# Designing a minibinder for a DinB family protein

The target is a DinB family protein from Bacillota.

Target sequence: MNILMQRVIQALSLTNDFYETIEEHCLRFAIPDVPSNTIGEQAYCIIGARESYLKALKAGQWNGFECSLTDSHNKILLINKLKETHTNIEKYLQEVSIDNVNNNLLIDLLEHEVQHHGQLIRYAYANKIGFPKSWNARYTV

Starting binder: MSEEEEREMKAAAAQIIYYFTLSQLTGSEEAFEKFKSLLKEFAKRWPKAPSRSGGFLLADYASYLRN

Predicted structure:
């Protein structure tokens, strides 16, 4: 598994660590005093992008965004989708030939996940939510 | 897609980013509603927009389309 694939897996694991750490009621937190989505709704974007980019990697082209998460404020459903999508992407990357993987789509998946980490850092600070140790190490939070 | 349609798509994306940013900097509900309206129009017109076109990614805002 090359460096790009390892970085994708690292980014997915960081996201799963974050959502496993926070309590369910925190999923409804938004940015105070401005209109925004919630921490749970950030995961809707993340899970849908994981599903949509995996489909795109297998098909060889981007076919739009879809997401199977039905309730962004239910921690059990959210965590199960994060685990499922992490497993499915990891399995794909273990099986795909390095010469045949679409690196542009893989980079797009990585970039999308990491920009949501940037958003989640803002949401966590605004709501005084702590970070898991893996985030302290990766982002100096 | 034609060069003209790509320019139109990028211009629409820039307007979406503008109103989202304005809503976040000022707290304006009016700017936020405009952002959501423009995002919905974009998703209808370009449902398969490239994943990273012009720095805009529809997936970044996907949760705002759910309502």
């Amino acid at each position: 598994m090359n460096i790009l694939m390892q970085r994708v897996i690292q980014a997915l694991s960081l996201t799963n660590d974050f959502y496993e750490t926070i309590e369910e009621h925190c999923l409804r937190f938004a940015i105070p005093d401005v209109p925004s989505n919630t921490i749970g709704e950030q995961a809707y974007c993340i899970i849908g992008a994981r599903e949509s980019y995996l489909k795109a990697l297998k098909a060889g082209q981007w076919n739009g965004f879809e997401c199977s998460l039905t309730d962004s404020h239910n921690k059990i459903l959210l965590i199960n989708k994060l685990k499922e999508t992490h497993t499915n992407i990891e399995k794909y990357l273990q099986e795909v030939s390095i010469d045949n993987v679409n690196n542009n789509l893989l980079i797009d998946l990585l970039e999308h996940e990491v920009q949501h980490h940037g958003q989640l850092i803002r949401y966590a600070y605004a709501n005084k939510i702590g970070f898991p140790k893996s985030w302290n190490a990766r982002y100096t939070v | 897609m034609s060069e003209e349609e790509e320019r139109e798509m990028k211009a629409a994306a820039a307007q979406i980013i503008y109103y989202f940013t304005l809503s976040q900097l000022t707290g304006s509900e009016e700017a936020f509603e405009k952002f959501k309206s423009l995002l919905k129009e974009f998703a209808k017109r370009w449902p398969k927009a490239p994943s990273r076109s012009g720095g805009f990614l529809l997936a970044d805002y996907a949760s705002y389309l759910r309502n």

All structures and outcomes here are computed, and none has been confirmed by experiment.

## Leucine in place of Asp60

Asp60, in the binder's third helix, hydrogen-bonds to the target's Gln115 and rests against it. Is complex formation favoured or disfavoured by leucine here?

Strongly disfavoured, the prediction says. No reliable binding arrangement emerges, perhaps because leucine cannot supply that bond.

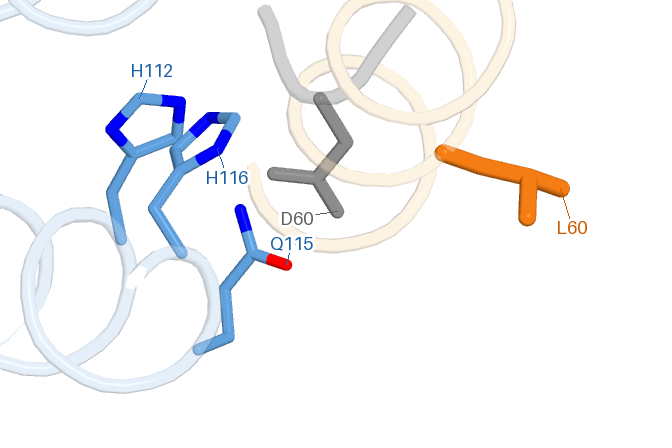
Leucine in place of Asp60 near His112, Gln115 and His116, with old side chains gray, new ones orange and target residues blue. Each close-up shows one of several predicted models, with close polar atoms joined by dashes; the text follows the consensus of the predictions, so the two can differ.

## Alanine in place of Asp60

Can alanine, at this same contact with the target's Gln115, be regarded as beneficial?

No, it is predicted to be highly detrimental, with no convincing complex. Both a small and a large nonpolar residue fail, suggesting that the starting binder relies on aspartate's polar contact.

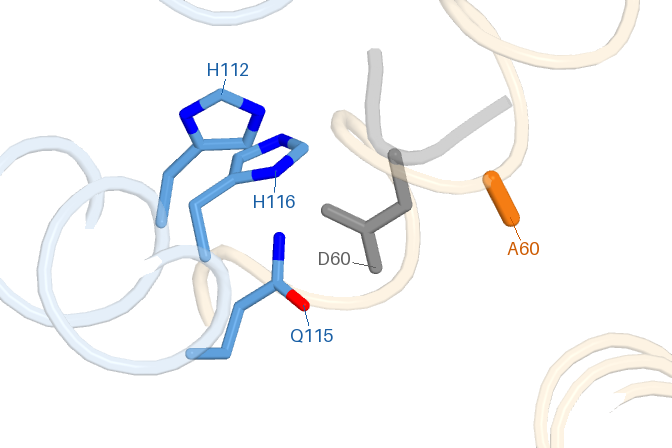
Alanine in place of Asp60, near the target's His112, Gln115 and His116.

## Lysine in place of Ala43, valine in place of Ala49, histidine in place of Phe56

Of these binder residues, only Ala49 makes steady contact, a backbone hydrogen bond to the target's Trp62. Will the target be bound less tightly after these mutations?

Yes, far less tightly, by prediction. The binder's placement becomes uncertain, and no single mutation can be blamed.

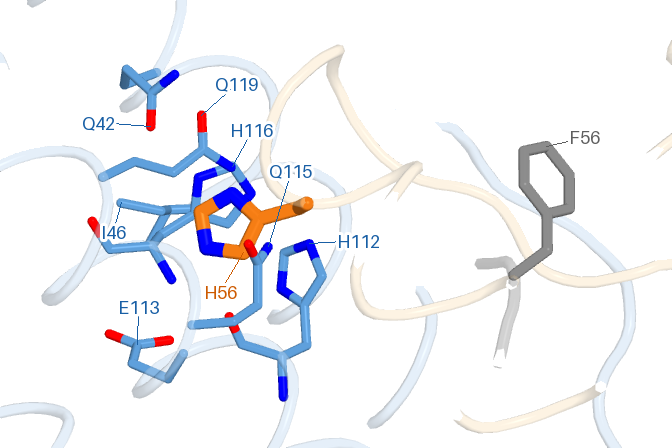
Histidine in place of Phe56, overlaid on the earlier pose near the target's His112, Gln115 and His116.

## Methionine in place of Phe32

Phe32, in the binder's second helix, lies against the target's Pro35. Is methionine's effect on affinity positive, negative or null?

Strongly negative, as modelled, with no dependable complex. A flexible chain may substitute poorly for a flat ring against proline.

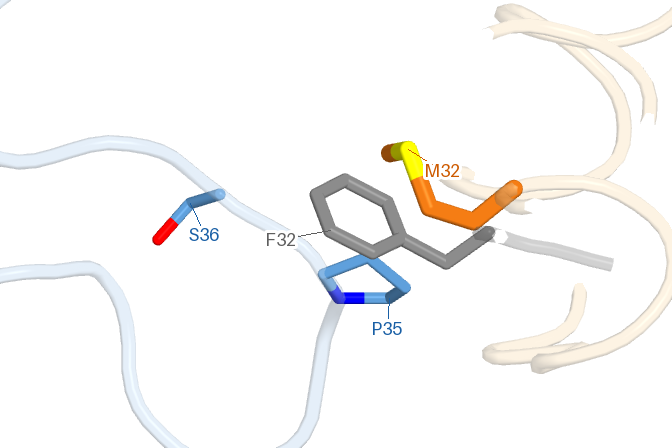
Methionine in place of Phe32, beside the target's Pro35 and Ser36.

## Glycine in place of Pro47, arginine in place of Gly55, leucine in place of Asp60

The binder's loop residue Pro47 grazes the target's Gly64, Gly55 has no steady partner, and Asp60 bonds to Gln115. Do these mutations favour or disfavour complex formation?

They are predicted to favour it, and this design becomes the running best. Gly47's backbone hydrogen-bonds to the target's Trp62, while Arg55 rests on Trp62 and forms a salt bridge with Asp108. Leu60 lies against His112, Gln115 and His116, and Phe56 now meets Glu111, His112 and Gln115. The binder's Ala49 and Ser51 lose their hydrogen bonds.

Leucine failed alone, so the new anchors probably compensate or let it settle, though their contributions cannot be separated.

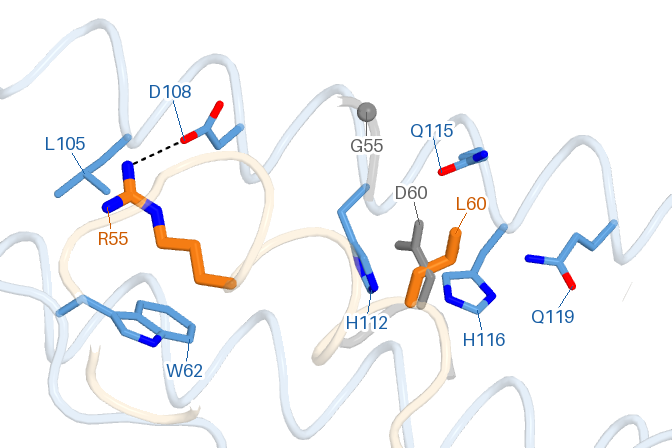
Leucine in place of Asp60 and arginine in place of Gly55, with the target's Trp62, Asp108, His112, Gln115 and His116.

## Aspartate in place of Arg52, asparagine in place of Ser63, histidine in place of Arg66

The binder's Arg52 forms salt bridges with the target's Asp108 and Glu111. Ser63 bonds to Asn37 and touches Glu41, while Arg66 bonds to Ser72 and touches Tyr44. Can these mutations be considered beneficial?

No, they are computed to be very detrimental, leaving no credible complex. Aspartate facing acidic residues is one plausible cause.

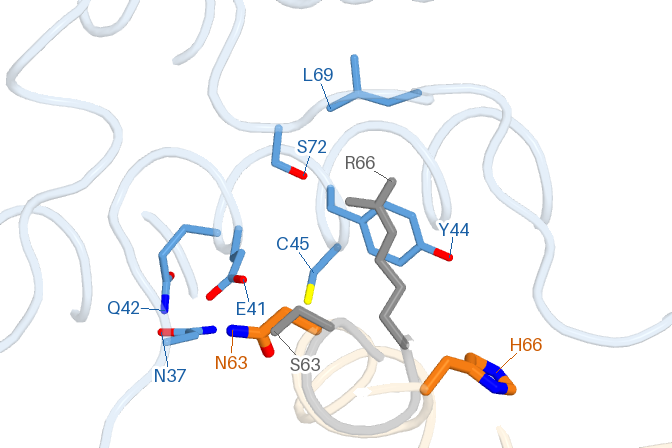
Asparagine in place of Ser63 and histidine in place of Arg66, overlaid on the earlier pose near the target's Asn37, Glu41, Tyr44 and Ser72.

## Valine in place of Ser23, lysine in place of Arg55, serine in place of Ala62

The binder's Ser23 brushes the target's Val34 and Pro35, Arg55 engages Trp62 and Asp108, and Ala62 touches Phe65. Will binding be looser after these mutations?

Yes, it is expected to be much looser. Lys55 and Ser62 keep their predecessors' contacts. Val23 presses on Pro35, and the binder's Gln24 loses its bond to that proline's backbone. Valine may crowd this corner, but it is not tested alone.

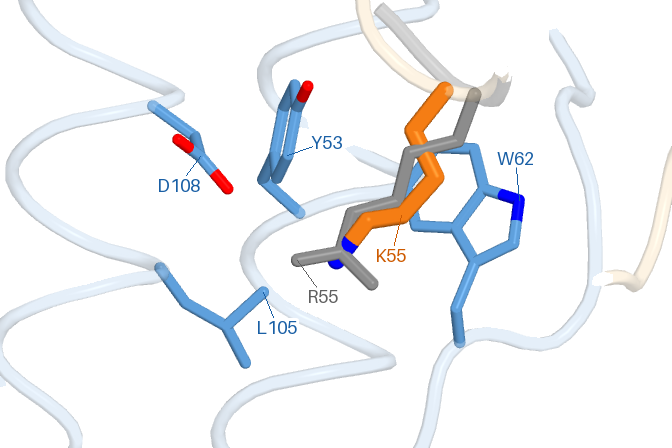
Lysine in place of Arg55, near the target's Tyr53, Trp62 and Asp108.

## Glutamate in place of Phe56

The binder's Phe56 lies against the target's Glu111, His112 and Gln115. Is glutamate's effect on affinity positive, negative or null?

About null, in the prediction, so the running best stands. Glu56 sits near the like-charged Glu111, and His112 touches the binder's Ala59 instead of Leu60. The contacts do not explain this tolerance, but the phenyl ring seems dispensable.

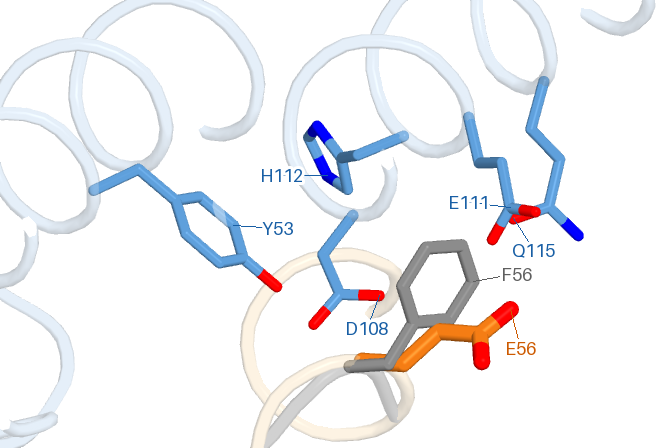
Glutamate in place of Phe56, near the target's Glu111, His112 and Gln115.

## Methionine in place of Arg52, tyrosine in place of Ala62, histidine in place of Ser63

The binder's Arg52 pairs with the target's Asp108 and Glu111, Ala62 touches Phe65, and Ser63 meets Asn37 and Glu41. Is complex formation favoured or disfavoured by these mutations?

Heavily disfavoured, as computed, with no settled arrangement. The lost charge could be responsible, as could rings occupying the space of small residues.

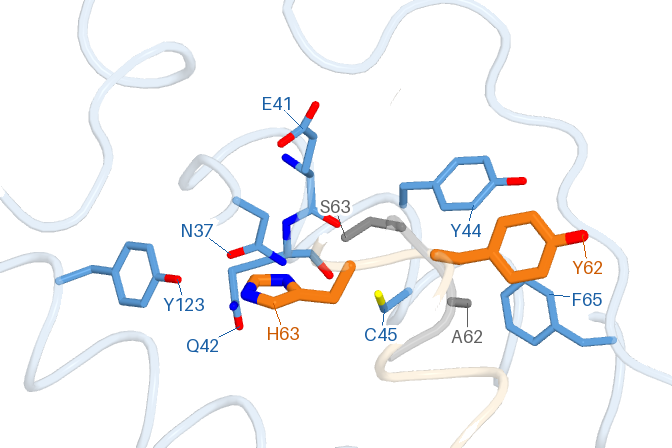
Histidine in place of Ser63 and tyrosine in place of Ala62, overlaid on the earlier pose near the target's Asn37, Glu41 and Phe65.

## Tyrosine in place of Phe32, phenylalanine in place of Ala49, leucine in place of Arg66

The binder's Phe32 rests on the target's Pro35, Ala49 now only skims Trp62, and Arg66 engages Tyr44 and Ser72. Do these mutations benefit engagement?

No, they are predicted to harm it greatly. Tyr32 and Phe49 keep similar contacts, and Leu66 still touches Tyr44 but cannot bond to Ser72. The binder's Phe56 leaves Gln115, and Ala59 replaces Leu60 against His112. The missing hydrogen bond may contribute.

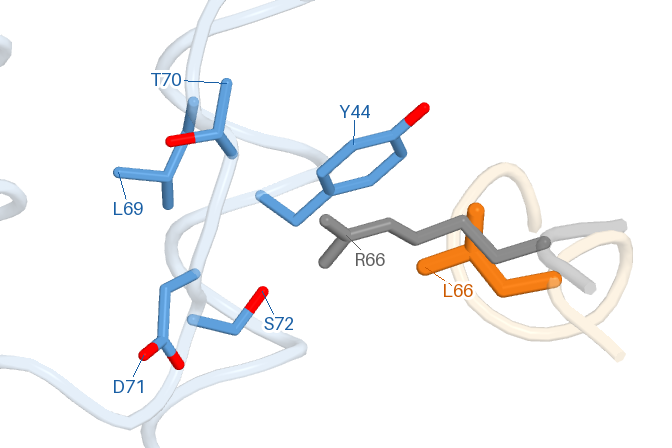
Leucine in place of Arg66, near the target's Tyr44 and Ser72.

## Asparagine in place of Arg52

The binder's Arg52 lies along the target's Asp108 and pairs with both it and Glu111. Will the target be held less tightly with asparagine here?

Yes, less tightly, according to the prediction. Asn52 scarcely reaches Asp108, and the salt bridges vanish. This acidic patch probably needs a long, positive side chain, consistent with the setbacks involving aspartate and methionine.

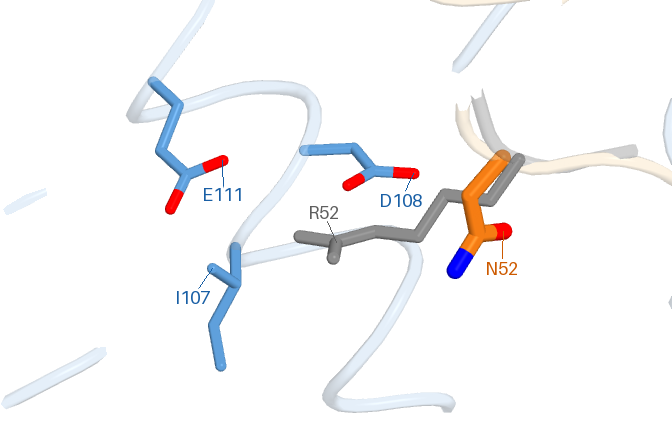
Asparagine in place of Arg52, near the target's Asp108 and Glu111.

## Leucine in place of Ala62, aspartate in place of Ser63, lysine in place of Tyr64

The binder's Ala62 touches the target's Phe65, Ser63 meets Asn37 and Glu41, and Tyr64 lies against Ser36 and Asn37, hydrogen-bonding to the latter. Is the combined effect on affinity positive, negative or null?

Sharply negative, as modelled, with no trustworthy complex. Crowding, repulsion from Glu41 and loss of tyrosine's bonds are all possible causes.

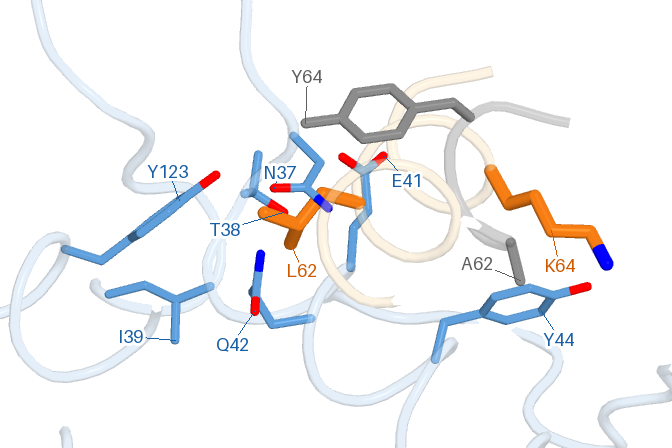
Lysine in place of Tyr64 and leucine in place of Ala62, overlaid on the earlier pose near the target's Asn37, Glu41 and Tyr44.

## Leucine in place of Gln24, tryptophan in place of Phe32, tyrosine in place of Lys48

The binder's Gln24 bonds to the backbone of the target's Pro35, Phe32 rests on that proline, and Lys48 brushes Trp62, Asn63 and Gly64. Do these mutations favour or disfavour the complex?

They are predicted to disfavour it greatly, and its arrangement becomes unclear. Altering both partners of Pro35 may undo that anchor.

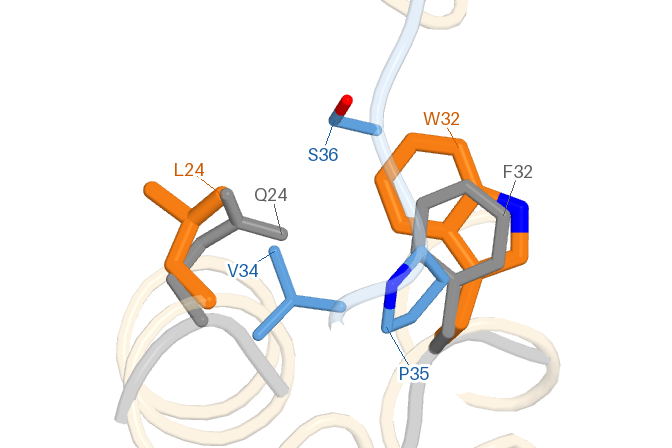
Leucine in place of Gln24 and tryptophan in place of Phe32, overlaid on the earlier pose near the target's Val34, Pro35 and Ser36.

## Valine in place of Ser23, aspartate in place of Leu60, glycine in place of Ala62

The binder's Ser23 grazes the target's Val34 and Pro35, Leu60 contacts His112, Gln115 and His116, and Ala62 touches Phe65. Can these mutations be regarded as beneficial?

No, they are computed to be severely detrimental, with no reliable placement. Leucine may now suit its surroundings better than aspartate, but Val23, present in an earlier setback, is also suspect.

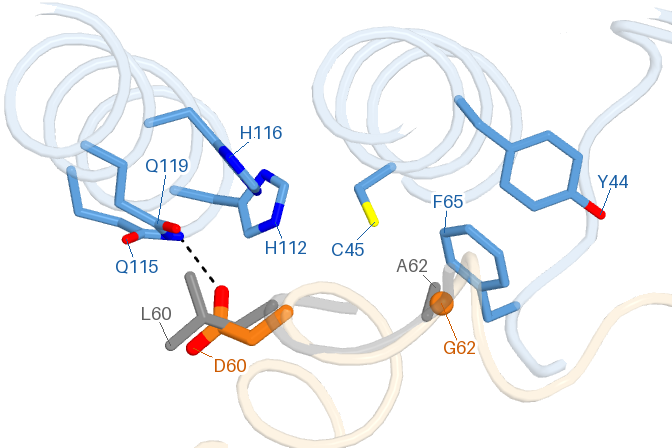
Aspartate in place of Leu60 and glycine in place of Ala62, near the target's Phe65, His112, Gln115 and His116.

## Histidine in place of Phe56

The binder's Phe56 contacts the target's Glu111, His112 and Gln115. Will the target be bound less tightly with histidine here?

No, more tightly, by prediction, making this design the running best. His56 stays against His112 and hydrogen-bonds to Gln115. The binder's Ala59 now touches His112, while Leu60 trades packing there for a backbone hydrogen bond.

A ring that can also hydrogen-bond probably suits this polar patch. Its earlier setback involved other mutations and a different parent design.

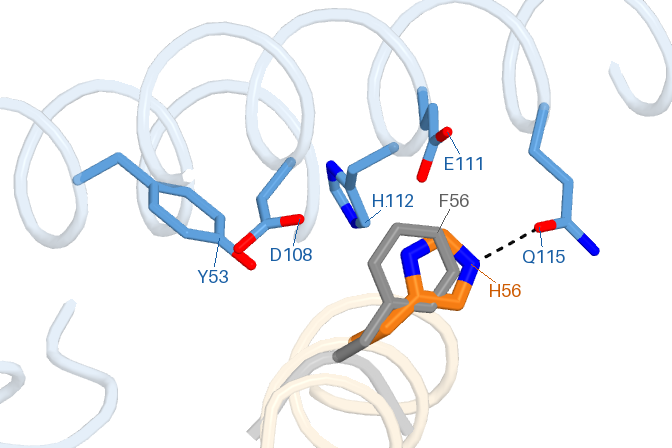
Histidine in place of Phe56, near the target's Glu111, His112 and Gln115.

## Leucine in place of Met9, isoleucine in place of Ala13, glycine in place of Ala62

Met9 and Ala13, in the binder's first helix, have no steady target partners, while Ala62 touches the target's Phe65. Is the effect of these mutations on affinity positive, negative or null?

Essentially null, as predicted, and they are not kept. Leu9 and Ile13 remain unengaged, and Gly62 skims Tyr44, Cys45 and Phe65. The binder's Ser63 gains contact with Tyr44 while Tyr64 loses a hydrogen bond to Asn37, changes that may cancel.

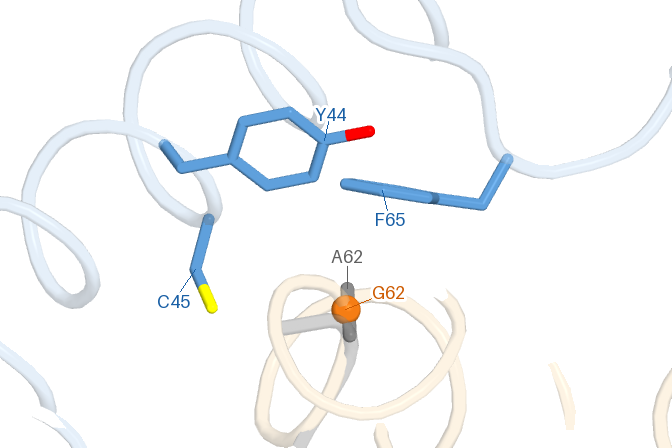
Glycine in place of Ala62, near the target's Tyr44, Cys45 and Phe65.

## What the target wants

The best design carries Gly47, Arg55, His56 and Leu60, and is predicted to bind far better than the starting binder.

Final binder: MSEEEEREMKAAAAQIIYYFTLSQLTGSEEAFEKFKSLLKEFAKRWGKAPSRSGRHLLALYASYLRN

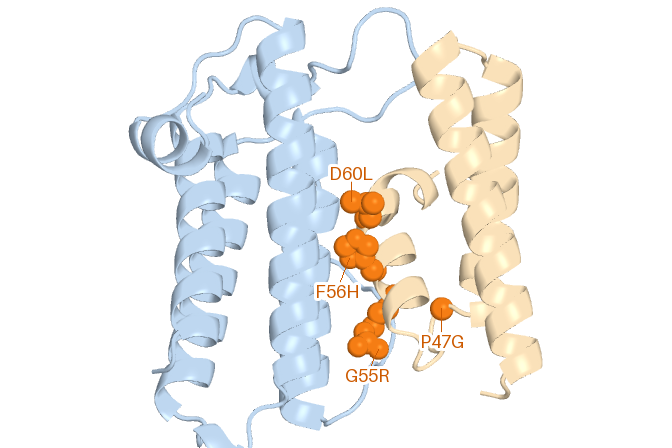
The final complex, with the target pale blue, the binder pale orange and side chains that differ from the start as orange spheres.

The predictions favor a binder whose third helix carries most of the interface. They favor long, positive side chains facing the target's Asp108 and Glu111, as Arg52 provides, and a polar ring at binder position 56 for His112 and Gln115. Leucine at 60 is supported only alongside Gly47 and Arg55, which both engage the target's Trp62.

At the edges, they favor keeping the binder's Gln24 and Phe32 against the target's Pro35. Ser63 and Tyr64 for Asn37, Arg66 for Tyr44 and Ser72, and a small residue at 62 beside Phe65 also look worth keeping, though that evidence comes from combined mutations.

The predictions argue most directly against removing the charge at binder position 52, putting methionine at 32, or making 60 nonpolar without accompanying changes. Valine at 23 and bulk at 62 or 63 are less certain hazards.